Researcher: Which surface of the target does this minibinder cover? The target is bacterial RNA polymerase subunit sigma-24, and the binder has 76 residues.

Target sequence: MAAVPSKTAADAGRLAMTEQEFRHFYAETARPLKSYLTRITGQADLADDLLQEAYYRMLRAELPALDAQQMKNYLYKVATNLTRDHFRRPSRQETPAEEMQIADPRAVGSSASLDIQRVLSTIKPQEREMVWLAYVEGASHREISAITGVKESSVRPLLYRIRQKLAALLCDSGLDGGSK

Starting binder: MEEEIQDYLLELIDAAKSIDFQILFVFMYASFQGFKNKLGADFIIRVLDRNFDKFSEEEKEIYRRLRRVLEAFIAS

Computed backbone of the complex, before any changes:
Amino acid sequence: MAAVPSKTAADAGRLAMTEQEFRHFYAETARPLKSYLTRITGQADLADDLLQEAYYRMLRAELPALDAQQMKNYLYKVATNLTRDHFRRPSRQETPAEEMQIADPRAVGSSASLDIQRVLSTIKPQEREMVWLAYVEGASHREISAITGVKESSVRPLLYRIRQKLAALLCDSGLDGGSK
Amino acid sequence: MEEEIQDYLLELIDAAKSIDFQILFVFMYASFQGFKNKLGADFIIRVLDRNFDKFSEEEKEIYRRLRRVLEAFIAS
């Protein structure tokens, strides 16, 4: 249980960390978080908006004392949920750009670039979240569970399946070394 | 410089000795396609440096050349 908050409005809005702690945390997390959000949304402008909202929500949250990694995991969880909320409303939401970018198989560009875009567009949004966190961020299965909401016991078999799916797609596109 | 970075990332994808590193290099390529700027290049350096000790010798050689181009791109 977090410490009982103060009864005053100023106390209710108090940050979970000092200003200097936040500056350091922001410096360590903002670029990776933007890259994550851009990848899962497909839109740099949207990623900026979601990043700012995620920090805002983290700073206003009444959290227990967390170490830096726990705060990072919380930040990513908030950002992941914000992304899902943004796209949950089908009548107003843009399709993630990666899914749309492979729609034209005759698009001009290098063959490898088109094949990579196609591979990435065929994996589901939650699969993109999990694989990015595992391979790019080096997140543990427990951290992935905390961020994505997937049961921890399910993370390993799901990552294995996503890995096999990606391997097959890369092989089919000729990206796996090409002497065939 | 952007084309060189892309070409080295494709070379890494082709040279990858494990599917895990191939996936990583694919995500670095995709990341750079979305961020052909100094911040995108810096991010790639941070991710690949963190994994460098686990790369094969061929992957290390390609990355050393890529890293020089990424640094030059950031400095430009």
């Amino acid at each position: 249980m977090a410490a009982v908050p103060s009864k005053t409005a100023a106390d209710a809005g108090r940050l979970a960390m000092t200003e200097q702690e936040f500056r350091h945390f922001y410096a360590e997390t903002a670029r990776p978080l933007k890259s994550y959000l851009t990848r899962i949304t497909g839109q740099a402008d949207l990623a900026d908006d979601l990043l700012q909202e995620a920090y805002y929500r983290m700073l206003r949250a009444e959290l227990p004392a967390l170490d830096a990694q726990q705060m990072k995991n919380y930040l990513y969880k908030v950002a992941t949920n914000l992304t899902r909320d943004h796209f949950r409303r089908p009548s107003r939401q843009e399709t993630p750009a990666e899914e749309m970018q492979i729609a034209d198989p005759r698009a001009v560009g290098s063959s490898a670039s088109l094949d990579i875009q196609r591979v990435l567009s065929t994996i589901k949004p939650q699969e993109r979240e999990m694989v990015w966190l595992a391979y790019v961020e080096g997140a543990s299965h427990r951290e992935i569970s905390a961020i994505t909401g997937v049961k921890e016991s399910s993370v390993r078999p799901l990552l294995y399946r996503i890995r096999q799916k990606l391997a097959a797609l890369l092989c089919d596109s000729g990206l796996d070394g090409g002497s065939k | 410089m952007e084309e060189e970075i892309q070409d080295y990332l494709l070379e890494l994808i082709d040279a990858a000795k494990s599917i895990d590193f191939q996936i990583l290099f694919v995500f670095m390529y995709a990341s750079f396609q979305g961020f052909k700027n100094k911040l995108g290049a810096d991010f790639i350096i941070r991710v690949l440096d963190r994994n460098f000790d686990k790369f094969s010798e061929e992957e290390k050689e390609i990355y050393r050349r890529l890293r020089r181009v990424l640094e030059a791109f950031i400095a430009s």

Modeller: It covers a mostly helical surface, where the target's hydrophobic L120, V131, W132, V136 and L170 lie alongside its positively charged R31, R39 and R163. The binder meets it mainly with helix 2, the following loop and helix 3. Every structure and outcome here is a computed prediction, with no measurement behind it.

Researcher: What does the binder mutation D to L at position 20 do?

Modeller: That candidate is predicted to bind far worse than its parent, meaning the best design so far, here the start. In helix 2, D20 hydrogen-bonds to the target's Y135 and forms a salt bridge with its R163. Leucine can do neither, which probably matters, though its own contacts are unknown because the candidate cannot be placed reliably. D20 stays.

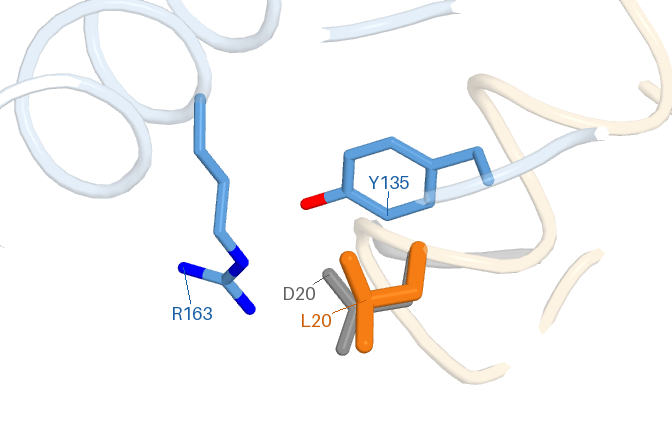
D to L at position 20 is overlaid on the parent's pose, with the old side chain gray, the new one orange, and target residues Y135 and R163 blue. These views use one predicted model apiece and draw its polar contacts as dashes; only those that persist from model to model count as bonds in the text.

Researcher: And Q to S at position 22?

Modeller: A far weaker binder is expected, so the parent stands. Q22, also in helix 2, rests against the target's L170 and D176 and hydrogen-bonds to the backbone of its L175. Serine may be too short to reach, but this complex is too uncertain to show that.

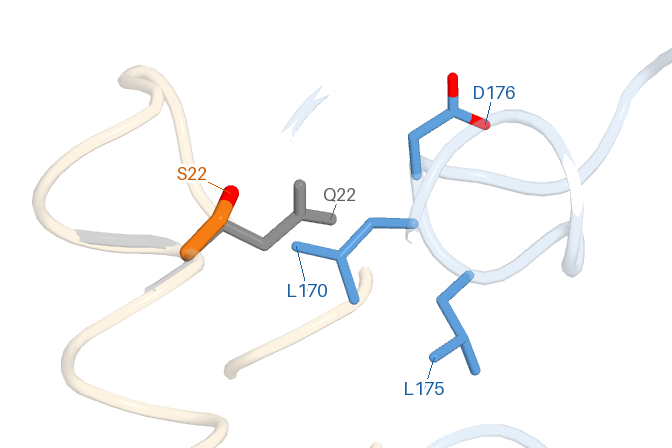
Q to S at position 22 is overlaid on the parent's pose near target residues L170, L175 and D176.

Researcher: What about D to K at position 14?

Modeller: It is predicted to bind far better and becomes the parent. In helix 1, aspartate only grazes the target's L175, and lysine grazes L175 and G177. Such faint contacts do not explain so large a gain. Possibly a positive charge suits this target loop, which includes the acidic D176.

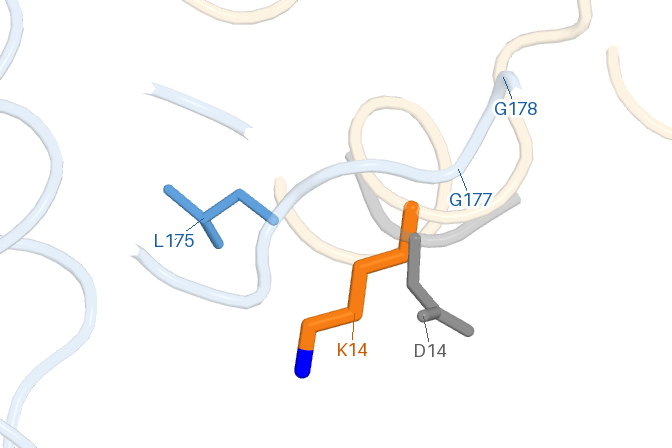
D to K at position 14 appears with target residues L175, G177 and G178.

Researcher: Suppose K to R at position 17, I to H at position 19 and F to M at position 27 come together.

Modeller: The combination is predicted to bind far worse and is dropped. In the parent, loop residue K17 skims the target's G178, while I19 in helix 2 lies against its R163 and A167. F27, on the same helix, nestles among the target's R39, L120, V131, W132 and V136. A more polar residue at 19 and the loss of the ring at 27 could both loosen the packing, but no dependable arrangement emerges, and the effects cannot be separated.

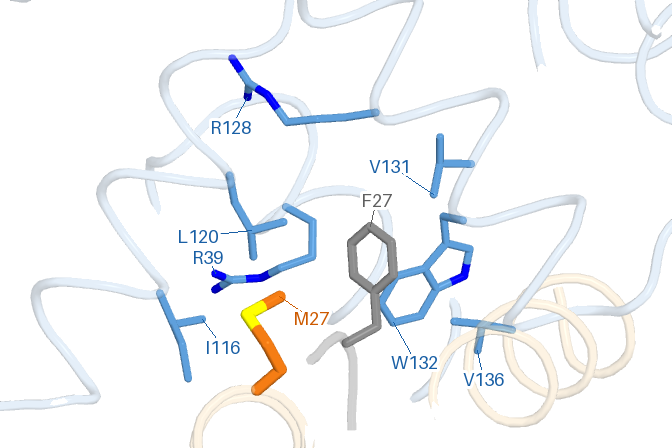
F to M at position 27 is overlaid on the parent's pose among target residues including L120, V131, W132 and V136.

Researcher: How does R to H at position 46 fare?

Modeller: Predicted binding is about the same, and the parent keeps arginine. R46 in helix 3 forms a salt bridge with the target's E28, whereas histidine merely brushes its P32. That bridge seems dispensable in this parent.

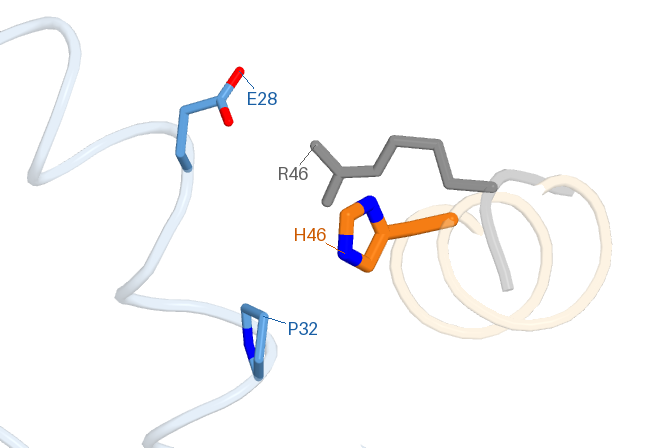
R to H at position 46 is shown with target residues E28 and P32.

Researcher: What of K to E at position 14, K to A at position 17 and R to K at position 50?

Modeller: This candidate is expected to be a far weaker binder, so none is kept. E14 puts a negative charge beside the target's D176, and A17 loses a faint contact with its G178. In helix 3, R50 hydrogen-bonds to the backbone of the target's V136, which K50 hardly reaches. Elsewhere, the binder's F27, L39 and F43 lose some packing, and its R46 comes close to the like-charged target R31. Repulsion at position 14 would fit the earlier result there, but any of the mutations could contribute.

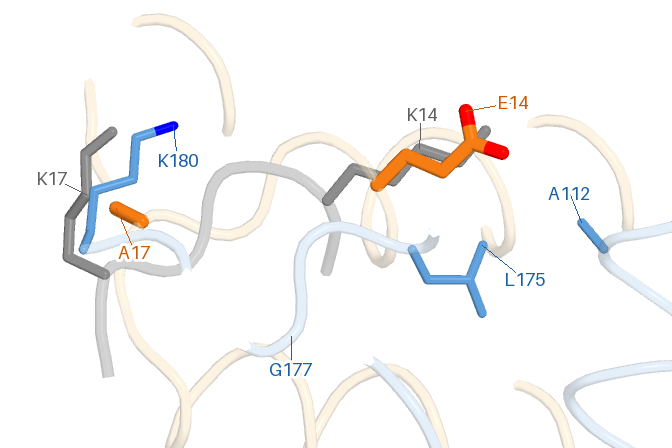
K to E at position 14 and K to A at position 17 appear with target residues A112, L175, G177 and K180.

Researcher: What happens with Q to I at position 22?

Modeller: It is predicted to bind far worse, and Q22 stays. Isoleucine leans on the target's D176, giving up glutamine's contact with L170 and its hydrogen bond to the L175 backbone. Taken with the serine result, this suggests the position needs both reach and a hydrogen-bond donor.

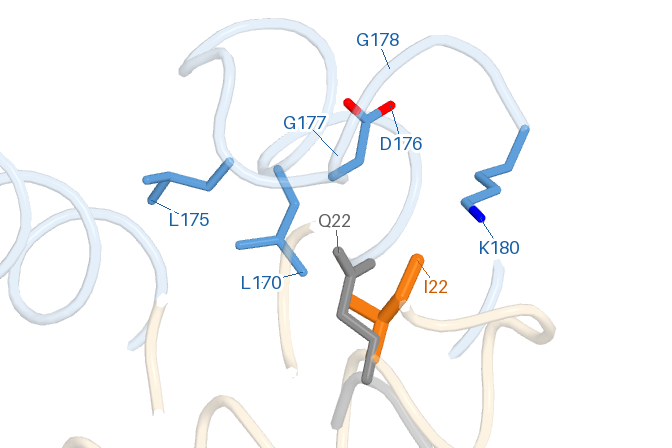
Q to I at position 22 is shown with target residues including L170, L175 and D176.

Researcher: And F to T at position 27?

Modeller: A weaker binder is expected, so phenylalanine remains. Threonine still meets the target's W132 and V136 but no longer reaches R39, L120 or V131. A small, partly polar side chain probably underfills this largely hydrophobic site.

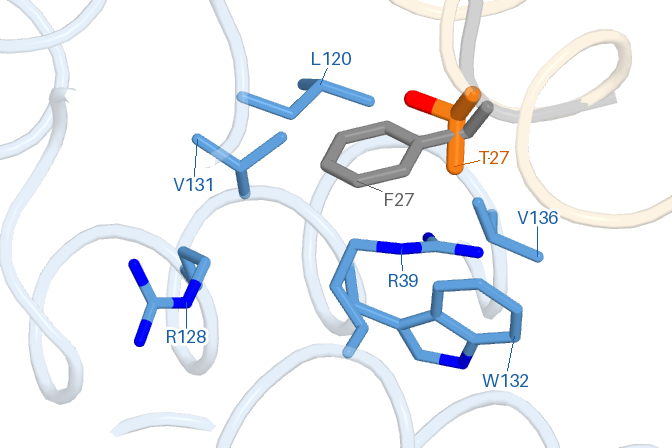
F to T at position 27 appears among target residues R39, L120, R128, V131, W132 and V136.

Researcher: How about V to L at position 26, F to Y at position 35 and N to Y at position 37?

Modeller: Together they are predicted to bind worse and are set aside. In helix 2, L26 keeps valine's contact with the target's L120 but trades L170 for I116. In the loop, Y35 stays against the target's K34 and S35 and adds hydrogen bonding to S35, while neither residue at 37 engages the target consistently. The binder's R46 again approaches target R31, so repulsion or altered packing may outweigh the added bonding. No single mutation can be blamed.

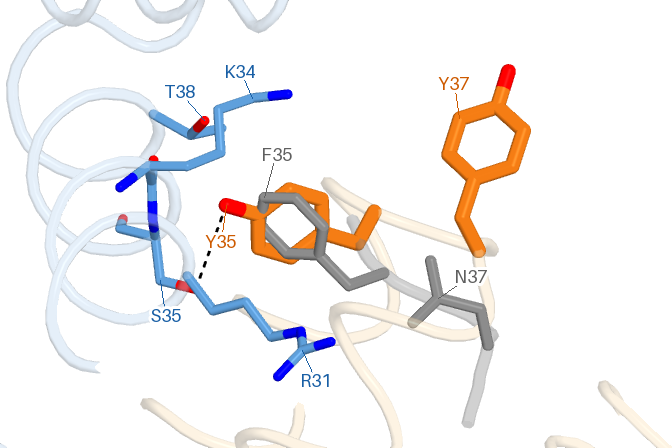
F to Y at position 35 and N to Y at position 37 are shown with target residues R31, K34, S35 and T38.

Researcher: What does N to D at position 37 do?

Modeller: This candidate is expected to be a stronger binder and becomes the parent, carrying K14 and D37. Asparagine has no lasting partner on the target, whereas aspartate forms a salt bridge with its R31. The side chains are similar in size, so the added negative charge is the likely cause.

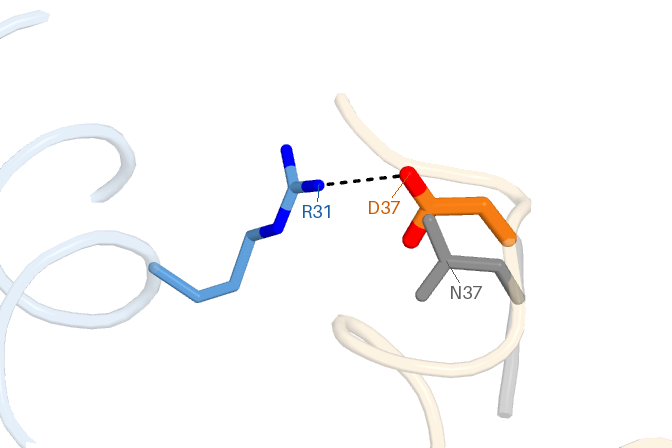
N to D at position 37 appears beside target residue R31.

Researcher: Consider I to E at position 19, Q to K at position 22 and F to Q at position 27.

Modeller: That set is predicted to bind worse, leaving the parent in place. E19 keeps contact with the target's R163 but loses A167. K22, another long donor, retains the target's L170 and the bond to the L175 backbone, though not D176. Q27 hydrogen-bonds to the target's R39 but loses L120. Nearby packing shifts, and the binder's D20 loses its hydrogen bond to target Y135. Making this helix face more polar plausibly costs more than it returns.

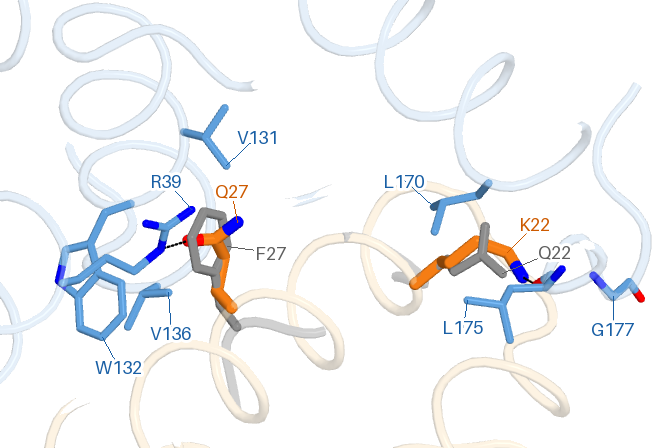
F to Q at position 27 and Q to K at position 22 are shown with target residues including R39, W132, L170 and L175.

Researcher: And R to Y at position 46?

Modeller: The prediction is a weaker binder, so R46 stays. Tyrosine gives up the salt bridge to the target's E28 and finds no stable replacement. A hydrogen bond between binder S31 and target S35 also disappears. Since histidine loses the bridge harmlessly in the earlier parent, that loss alone may not explain this result.

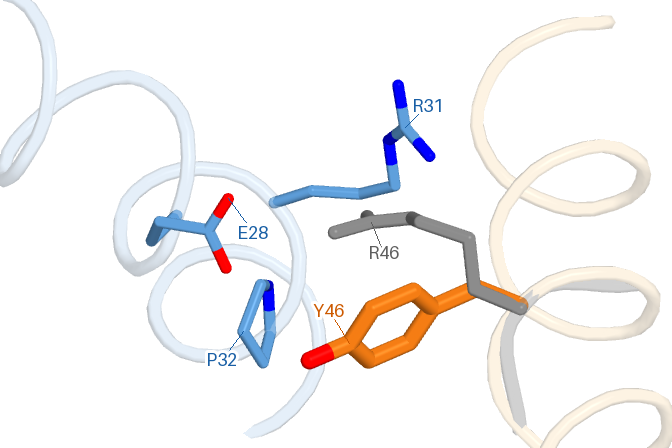
R to Y at position 46 appears with target residues E28, R31 and P32, with the parent overlaid on the candidate's pose.

Researcher: What about K to A at position 17 on its own?

Modeller: It is predicted to bind about as well as the parent, which is retained. Lysine only flicks against the target's terminal S179 and K180, and alanine makes no persistent contact, so this loop side chain seems to contribute little.

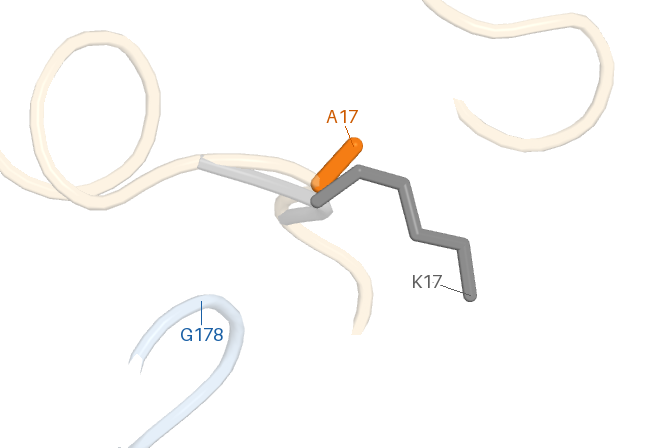
K to A at position 17 is shown with target residue G178.

Researcher: How do K to Q at position 14, F to P at position 27 and L to W at position 39 fare?

Modeller: They are expected to give a far weaker binder and are not carried forward. Q14 lacks lysine's charge and keeps only a light touch on the target's L175. P27 meets the target's W132 and V136 but loses R39, L120 and V131, and proline may also distort helix 2. In helix 3, W39 lies against target R31 as leucine does. Elsewhere, the binder's Y29 gains a hydrogen bond while its L24 and S31 lose contacts. Proline is a plausible cause, but it is not isolated here.

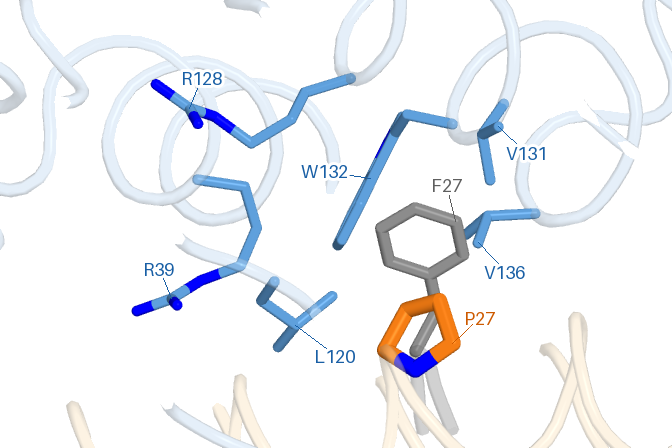
F to P at position 27 appears among target residues R39, L120, R128, V131, W132 and V136.

Researcher: What does R to H at position 46 do in the current parent?

Modeller: Here it is predicted to bind worse, and arginine stays. The salt bridge to the target's E28 goes, and histidine settles on no partner. The binder's A30, S31 and F35 also lose contacts with the target's R39, S35 and R31, respectively. The same mutation is neutral before D37 arrives, so its cost appears to depend on the surrounding interface.

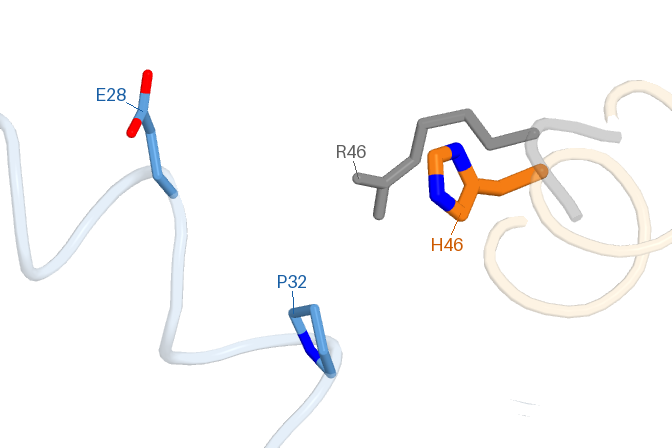
R to H at position 46 is drawn beside target residues E28 and P32.

Researcher: And D to Q at position 37?

Modeller: A far weaker binder is predicted, so D37 remains. Neutral glutamine loses the salt bridge to the target's R31, and the binder's A30, S31 and F35 lose those same contacts, although its V47 gains one with target V136. This supports a role for the charge, but does not fully explain the size of the drop, since asparagine is also neutral.

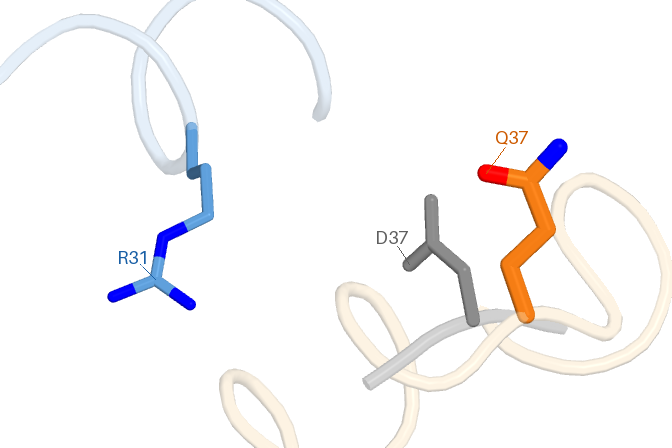
D to Q at position 37 is shown beside target residue R31.

Researcher: What about D to S at position 7, G to D at position 34 and G to T at position 40?

Modeller: This candidate is predicted to bind better, and all three are kept. Position 7 in helix 1 has no regular target contact either way. In helix 2, D34 rests against the target's T38 and forms a salt bridge with its R39, where glycine has no lasting contact. In helix 3, T40 turns a glancing contact with target R31 into a hydrogen bond. The bond from binder S31 to target S35 is lost, so it seems inessential. The new polar contacts probably help, though the credit cannot be divided.

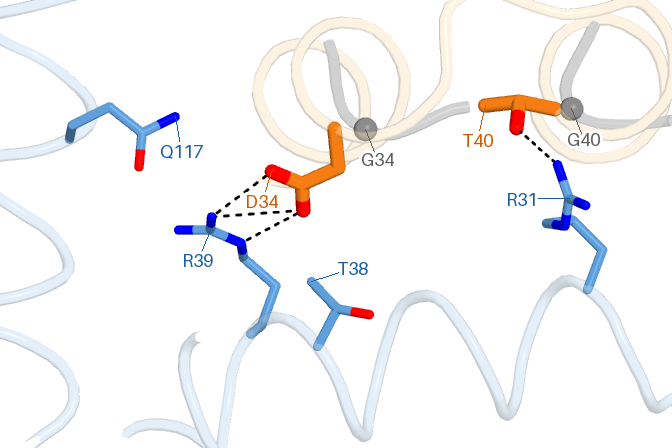
G to D at position 34 and G to T at position 40 appear with target residues R31, T38, R39 and Q117.

Researcher: Which design is best overall?

Modeller: That candidate, which differs from the start by carrying S7, K14, D34, D37 and T40. It is expected to be a far stronger binder than the start, and its interface is modelled with confidence.

Its sequence is: MEEEIQSYLLELIKAAKSIDFQILFVFMYASFQDFKDKLTADFIIRVLDRNFDKFSEEEKEIYRRLRRVLEAFIAS

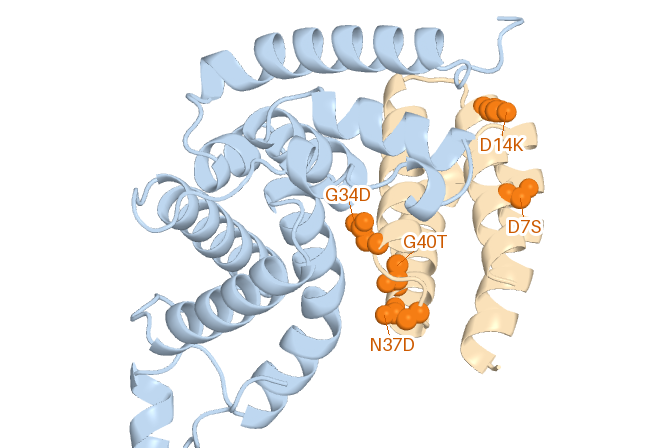
The whole final complex shows the target in pale blue and the binder in pale orange, with side chains that differ from the start as orange spheres.

Researcher: So what does this target want from a binder?

Modeller: The predictions favor a hydrophobic face on helix 2, with a large nonpolar ring, F27, against the target's L120, V131, W132 and V136. The binder's I19, I23, V26 and, from helix 3, F43 extend that packing, though none is varied alone. Beside it, they favor an acidic D20 for the target's Y135 and R163, and a long hydrogen-bond donor, Q22, for its L175 backbone.

Around that core, they favor complementary charge: K14 near the target's D176, D37 facing its R31 and, once D37 is present, R46 near its E28. The binder's D34 and T40 also engage target arginines, but are supported only as a group with S7. The things to avoid are a small side chain at 27, an aliphatic one at 20 or 22, a short one at 22, an acid at 14 and loss of the negative charge at 37.